# Tuning a minibinder against phosphoadenosine phosphosulfate reductase

The target is a phosphoadenosine phosphosulfate reductase from Rhodobacterales, possibly one domain of the full protein. The binder has 68 residues.

Target sequence: MLPDLETDLSGLPVDDWQASLDRIGEEHGYYERLGPGHAALFIDAGPRLMVSFETRDQIRRRPGARPRGFEMATRMGWSVLVLISDGPGWFRAPRVWGYVDRLVDEGFFEDFERVLFFGHHETGYAAAAYSVASPGARVLALRPVATLDPEIAGWDRRHLAARRLDFNSRYGYAPDMAEAAERVTVIFDPNHAADAVHAALFRRSNVARLRAAHAGSRLDPILEQAGALAPLLELAMEDRLDRAAFARIWRARRDNALYLRGLLRQLEQSGHPGRAERLCRHGLTTSEAQHFASKLKTPPVARPRPAGPVSRAG

Starting binder: MRDDDFDDFFDEDFFEVIRELASKDPAFRKLYNFSRSIDDEDAFEKMFLRQLNKAADNGALDDLFEDD

The predicted pose of the binder on its target:
Amino acid sequence: MLPDLETDLSGLPVDDWQASLDRIGEEHGYYERLGPGHAALFIDAGPRLMVSFETRDQIRRRPGARPRGFEMATRMGWSVLVLISDGPGWFRAPRVWGYVDRLVDEGFFEDFERVLFFGHHETGYAAAAYSVASPGARVLALRPVATLDPEIAGWDRRHLAARRLDFNSRYGYAPDMAEAAERVTVIFDPNHAADAVHAALFRRSNVARLRAAHAGSRLDPILEQAGALAPLLELAMEDRLDRAAFARIWRARRDNALYLRGLLRQLEQSGHPGRAERLCRHGLTTSEAQHFASKLKTPPVARPRPAGPVSRAG
Amino acid sequence: MRDDDFDDFFDEDFFEVIRELASKDPAFRKLYNFSRSIDDEDAFEKMFLRQLNKAADNGALDDLFEDD
Repeated sequence: MLPDLETDLSGLPVDDWQASLDRIGEEHGYYERLGPGHAALFIDAGPRLMVSFETRDQIRRRPGARPRGFEMATRMGWSVLVLISDGPGWFRAPRVWGYVDRLVDEGFFEDFERVLFFGHHETGYAAAAYSVASPGARVLALRPVATLDPEIAGWDRRHLAARRLDFNSRYGYAPDMAEAAERVTVIFDPNHAADAVHAALFRRSNVARLRAAHAGSRLDPILEQAGALAPLLELAMEDRLDRAAFARIWRARRDNALYLRGLLRQLEQSGHPGRAERLCRHGLTTSEAQHFASKLKTPPVARPRPAGPVSRAG
Repeated sequence: MRDDDFDDFFDEDFFEVIRELASKDPAFRKLYNFSRSIDDEDAFEKMFLRQLNKAADNGALDDLFEDD
């Protein structure tokens, strides 16, 4: 039992938050700065290892402000290695390359029976890119980026500043770096063009692409808020995440307010008022019922026209 | 061949996702159709990405790649 991993770290100044992670790491494994912009936090527990990639801001915005893997360590007994970036650097730093090289040289990953690399978008790129360090590992990547090399992904303009980073050297092109994994699972919204093109670039035979239609750019918070992320990680760790298993997990989005609000925006933009109304009626059963009730009252199509709509064509 | 056999026979190729986008978006359809005569998957990918970069440089895809 690791009750220390359930400590509420919310509301701490950044330095106190980092000091708490340092203390927890030193007590249960290690905490190591990787130059001025990164850290590695290891929790030594069971023979299954989750390697996760997170930014400081991502962790601190989460309820409890704890690294994602702490829950998996507490509930499932997994060992956890989290690589933490202080900013949006895509983990493209020589100090991170050198650290992962050292782990490989020391046989760190060989001490574990199973290894899962996990991330989303920027950190999904990192999870796939660094999976080369542990042949036979599993990768779970939510809406990952394959690369930001302008020669390959010049069409993707979402991260222009990151194009200065080196996506071609050590741990560089994520689809190639992930080829030694037992399985790479890419989950994405097929209606989100940029994410769909990146997902297509993961085309080796060990890749399974799973579709989360209409999730847009909010796939990870939808899964997290619906309580679906931990079951997903468990299936991915055991290479049991297939289309049917994901479909069962993905049903939880039906009652998730982020998913419903995003879908409502899509329906409003594409001119489907009947579907938008039905969606809002369903939304009345969610934690954001007032938002959807407000939407039902706003479109006054049947409201205060002096002449009845009967005389207008349909 | 039965529908059950098809489910067991699934092996995703590079462009299943691209064909799906092409079915929904005229700009992707044009790029896909331009490249589809290429039999080699690596050559197809290089050509498609080159054309996609060009279209993006010209602003043709701005609506498709708006903010996350």

The target's site combines a nonpolar patch, including Trp155, Ala193, Ala194, Val197, Ala200 and Leu201, with arginines at 143, 157, 158, 203, 209 and 211. The binder meets it mainly through its first and third helices and its C-terminal tail.

All structures and outcomes here are computed rather than measured, and real binding may differ. Every change is made in the binder, on the best design so far, called the reference.

## Trial 1: Positions 24, 41 and 45

Changing lysine 24 to isoleucine, glutamate 41 to glycine and glutamate 45 to alanine places the variant about level with the reference in predicted binding.

In the first helix, Lys24's hydrogen bond to target Asn191 disappears. In the third, both glutamates give up salt bridges to target Arg203, and position 45 also leaves target Leu201. The binder resettles, bringing its Phe9 against Arg203 and its Asp13 to target Arg211. Either the lost contacts matter little or the new ones compensate. The starting design remains the reference.

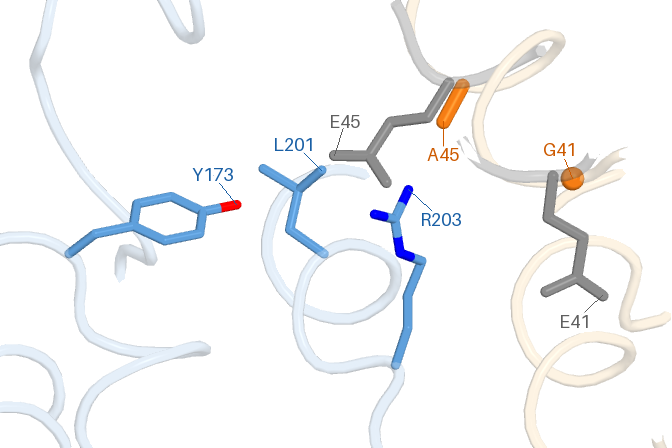
Glutamate 45 to alanine and glutamate 41 to glycine near target Leu201 and Arg203, with old side chains gray, new ones orange and target residues blue. These views use one predicted model apiece and draw its polar contacts as dashes; the text follows the consensus of the predictions, so the two can differ.

## Trial 2: Positions 64 and 65

In complex with the target, the variant with leucine 64 to methionine and phenylalanine 65 to tyrosine is predicted to be roughly neutral for affinity.

Phe65, in the tail, originally rests against target Trp155, Ala193 and Ala194. As the binder shifts, Met64 takes over that surface, while Tyr65, with its added hydroxyl, hydrogen-bonds to the target backbone at Trp155 and Arg157. The patch stays covered, which may explain the even result. Neither change is kept.

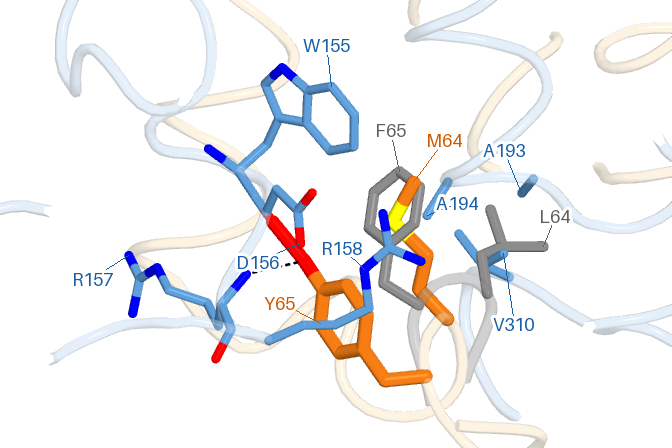
Phenylalanine 65 to tyrosine and leucine 64 to methionine beside target Trp155, Arg157, Arg158, Ala193 and Ala194.

## Trial 3: Positions 53 and 65

Binding after changing asparagine 53 to proline and phenylalanine 65 to alanine is predicted to be much weaker.

The variant cannot be placed reliably on the target. In the reference, Asn53 hydrogen-bonds to the target backbone at Pro150, Glu151, Gly154 and Trp155. Proline cannot donate such bonds and tends to disrupt helices, while alanine removes the ring lying against Trp155. Either could be responsible, and both are dropped.

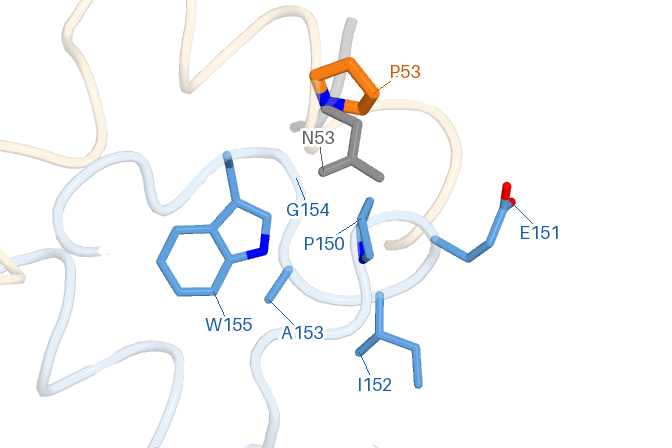
Asparagine 53 to proline beside target Pro150 through Trp155, with the variant laid onto the reference's pose.

## Trial 4: Positions 20 and 45

Changing glutamate 20 to isoleucine and glutamate 45 to glutamine puts predicted binding far above the reference.

Gln45 still lies against target Leu201 and replaces the salt bridge to target Arg203 with a hydrogen bond. Ile20, in the first helix, has no lasting target contact, and the binder's Asp13 takes over Glu20's pairing with target Arg211. Binder Ala56 gains a backbone hydrogen bond to target Arg157. Shedding surplus charge may help this very acidic binder settle, but the contacts do not explain so large a gain. This variant becomes the reference.

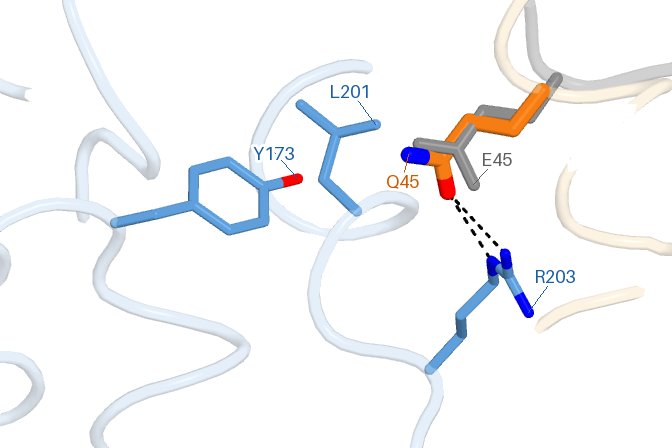
Glutamate 45 to glutamine near target Tyr173, Leu201 and Arg203.

## Trial 5: Positions 8, 17 and 41

The combination of aspartate 8 to glutamate, valine 17 to leucine and glutamate 41 to glycine is predicted to enhance affinity.

All three old residues only graze the target in the reference. Now Leu17 reaches from the first helix to target Ala193 and Val197, a nonpolar surface suited to its longer side chain. Glu8, in the N-terminal loop, makes a backbone hydrogen bond with target Arg209, and Gly41 makes one with target Arg203. The credit cannot be divided, and all three enter the new reference.

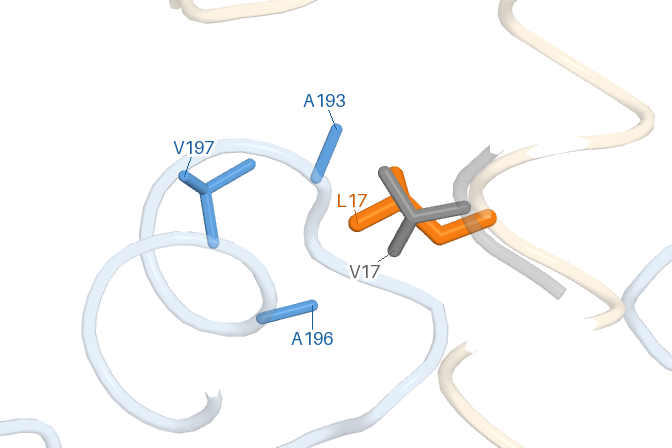
Valine 17 to leucine facing target Ala193, Ala196 and Val197.

## Trial 6: Positions 17, 45 and 65

Binding after changing leucine 17 to alanine, glutamine 45 to phenylalanine and phenylalanine 65 to tryptophan is expected to be far weaker.

Ala17 only brushes the target. Phe45 lies against target Leu201 and Arg203 but cannot keep glutamine's hydrogen bond. The bulkier Trp65 leaves target Ala193 and Val197 and spreads along the loop from Trp155 to Arg158. Poorer coverage of the nonpolar patch is a plausible cause, and the reference stands.

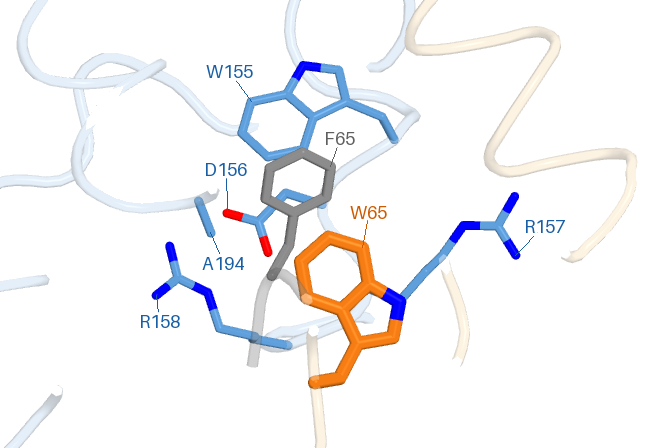
Phenylalanine 65 to tryptophan near target Trp155 through Arg158 and Ala194, with the old binder laid onto the new pose.

## Trial 7: Positions 16 and 52

Changing glutamate 16 to aspartate and leucine 52 to isoleucine places predicted binding below the reference.

Asp16, in the first helix, gains a salt bridge to target Arg211, and Ile52 meets target Trp155 and Val197 just as leucine does. Elsewhere, binder Glu8 loses its hydrogen bond to target Arg209. The contacts give no clear explanation, though isoleucine's branch near the backbone may suit the third helix less well. Both changes are discarded.

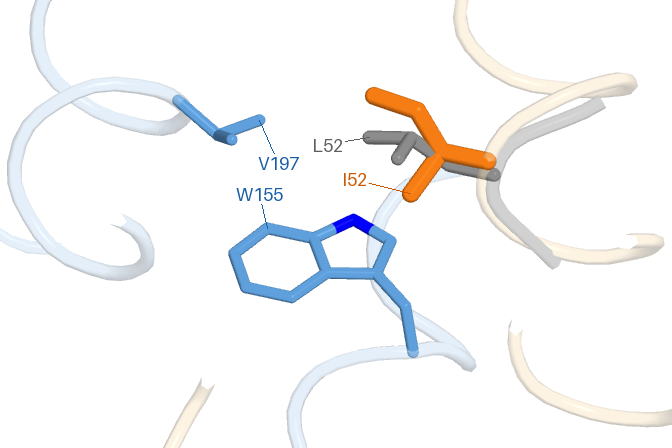
Leucine 52 to isoleucine against target Trp155 and Val197.

## Trial 8: Positions 16, 52 and 65

The variant with glutamate 16 to lysine, leucine 52 to glutamate and phenylalanine 65 to leucine is predicted to reduce affinity sharply.

No dependable arrangement of the complex emerges. Glu52 would put a charge against target Trp155 and Val197, where burying it should be costly. Lys16 would bring positive charge toward the target's arginines, and Leu65 removes an aromatic ring. Any of these may contribute, and none is kept.

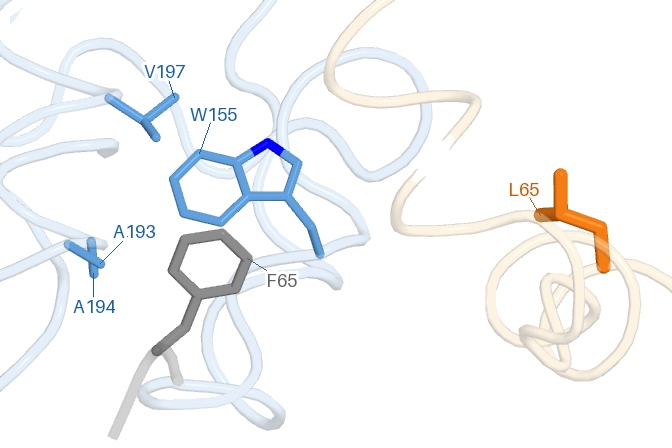
Phenylalanine 65 to leucine near target Trp155, Ala193, Ala194 and Val197, with the variant laid onto the reference's pose.

## Trial 9: Position 11

Binding after changing aspartate 11 to threonine is predicted to be stronger.

This loop position gives up a salt bridge to target Arg209, and threonine only skims Arg211. Its neighbours rearrange: binder Phe6 takes over the backbone hydrogen bond to Arg209, and Glu8 settles against that arginine and target Ala200. The gain belongs to this one change and probably comes indirectly, through a better seated loop. Thr11 joins the reference.

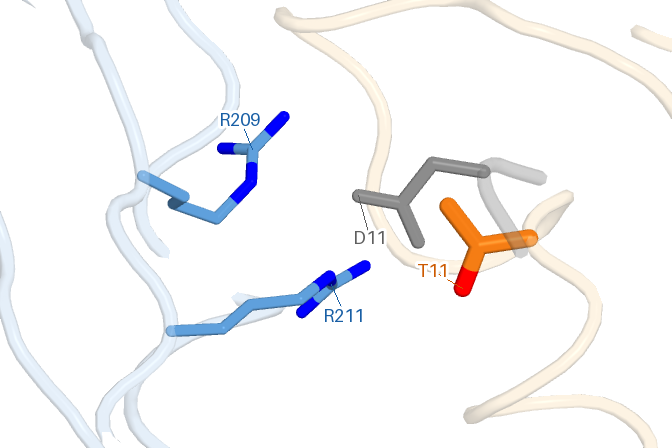
Aspartate 11 to threonine near target Arg209 and Arg211.

## Trial 10: Positions 6, 65 and 67

Changing phenylalanine 6 to tyrosine, phenylalanine 65 to leucine and aspartate 67 to glutamate leaves predicted binding below the reference.

Tyr6 loses the backbone bond to target Arg209, and binder Glu8 leaves target Ala200. In the tail, Leu65 keeps target Trp155 and Ala194 but misses Ala193. Glu67 retains salt bridges to target Arg143 and Arg158, while its hydrogen bond moves from His192 to Ser217. Either end of the binder could account for the decline. The reference is unchanged.

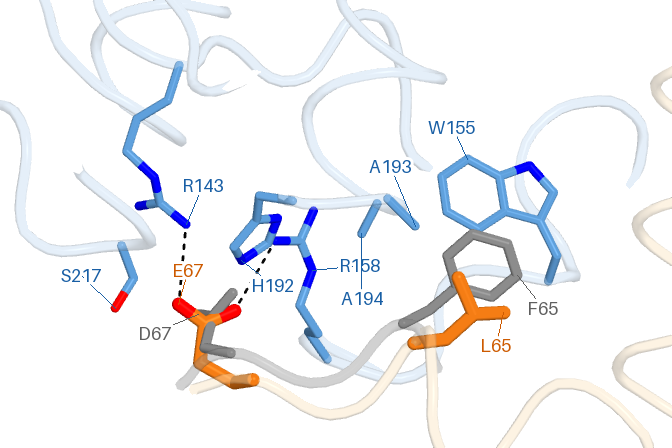
Aspartate 67 to glutamate and phenylalanine 65 to leucine near target Arg143, Trp155, Arg158, His192, Ala193 and Ser217.

## Trial 11: Positions 7 and 49

The pairing of aspartate 7 to glutamate with leucine 49 to methionine is expected to lower affinity.

Met49, in the third helix, adds target Ile152, Trp155 and Val197 to leucine's contact with Leu201. However, Glu7 loses the salt bridge to target Arg203, and the binder's Phe6 and Glu8 slip from their places. The wider nonpolar contact apparently does not make up for the disturbed loop. Neither change is carried forward.

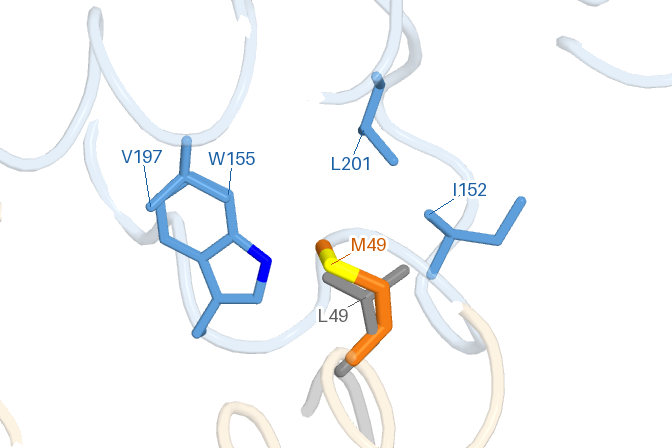
Leucine 49 to methionine among target Ile152, Trp155, Val197 and Leu201.

## Trial 12: Positions 9 and 68

Binding after changing phenylalanine 9 to methionine and aspartate 68 to leucine is predicted to be weaker.

Phe9 rests against target Ala200 and Arg203, whereas Met9 keeps only Arg203. The binder's Phe6 and Asp7 also lose their polar links to the target. Leu68 adds a backbone hydrogen bond to target Ser217, where the terminal aspartate is only loosely engaged. The ring at 9 may help seat the N-terminal loop, though it is not tested alone. The reference stays.

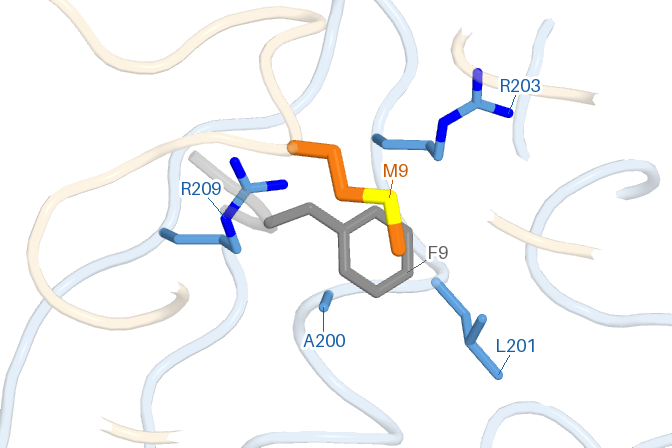
Phenylalanine 9 to methionine near target Ala200, Leu201, Arg203 and Arg209.

## Trial 13: Positions 14, 57 and 64

Changing phenylalanine 14 to histidine, aspartate 57 to glutamate and leucine 64 to alanine places predicted binding below the reference.

The more polar His14, in the first helix, keeps target Ala200 but loses Val197. Glu57, in the third, fails to hold the salt bridge to target Arg157, and Ala64 scarcely reaches target Ala193. New salt bridges from the binder's Asp13 and Glu16 seem not to compensate, and all three changes are dropped.

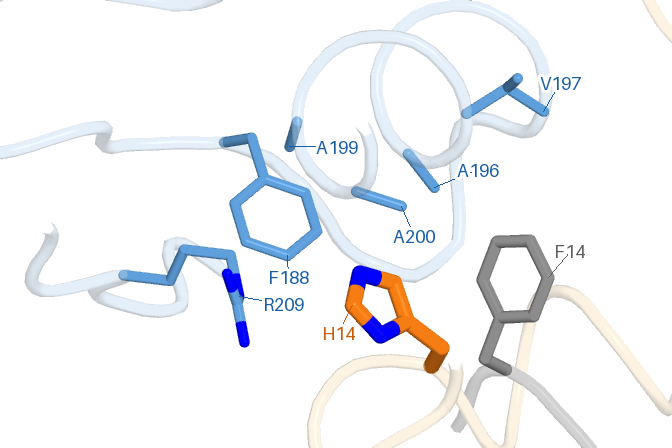
Phenylalanine 14 to histidine near target Phe188, Ala196, Val197 and Ala200.

## Trial 14: Position 48

The phenylalanine 48 to leucine variant is predicted to reduce affinity greatly.

Phe48 reaches from the third helix to target Val197, while the smaller leucine makes no sustained target contact. The binder moves, and its Phe6, Asp7 and Glu8 lose contacts too. So large an effect from one change suggests that the ring also supports the binder's shape. Phe48 is retained.

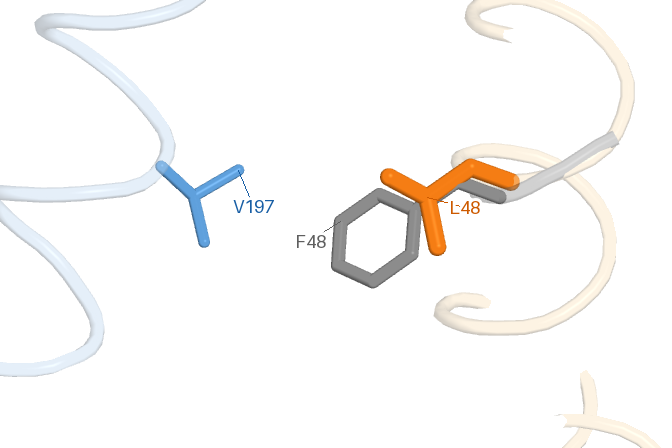
Phenylalanine 48 to leucine beside target Val197.

## What this target wants from a binder

The best design comes from trial 9 and carries Glu8, Thr11, Leu17, Ile20, Gly41 and Gln45. It is predicted to bind far better than the start, with a confidently modelled interface.

Final binder: MRDDDFDEFFTEDFFELIRILASKDPAFRKLYNFSRSIDDGDAFQKMFLRQLNKAADNGALDDLFEDD

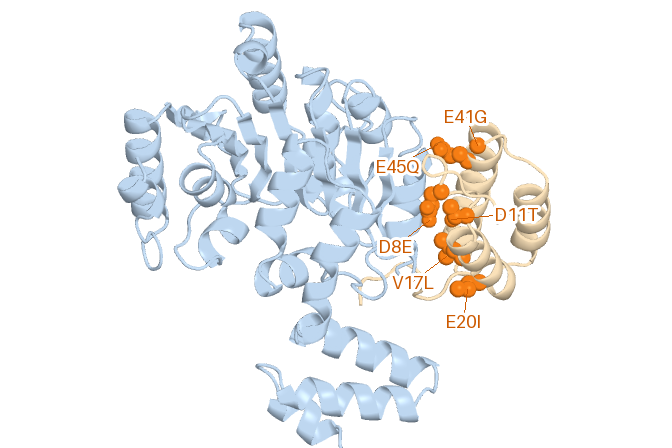
The whole final complex, with the target pale blue, the binder pale orange and side chains that differ from the start as orange spheres.

The predictions favor large nonpolar side chains over the target's Trp155, Ala193, Val197, Ala200 and Leu201. Binder Phe48 has the clearest support. Phe9, Phe14, Leu17, Leu49, Leu52, Leu64 and Phe65 complete the cover, though their evidence comes from combined changes.

For polar contacts, the predictions favor binder Asn53 against the target backbone from Pro150 to Trp155, and neutral Gln45 beside target Leu201. Acids serve at particular places: binder Asp7 and Asp42 at target Arg203, Glu8 at Arg209 and Arg211, Asp13 at Arg211, Asp57 at Arg157, and Asp67 at Arg143 and Arg158.

The predictions argue against adding salt bridges for their own sake, since threonine at binder position 11 outperforms an aspartate that makes one. They also discourage shrinking or charging the nonpolar side chains, placing proline in the third helix, and unsettling the N-terminal loop beside target Ala200 and Arg209.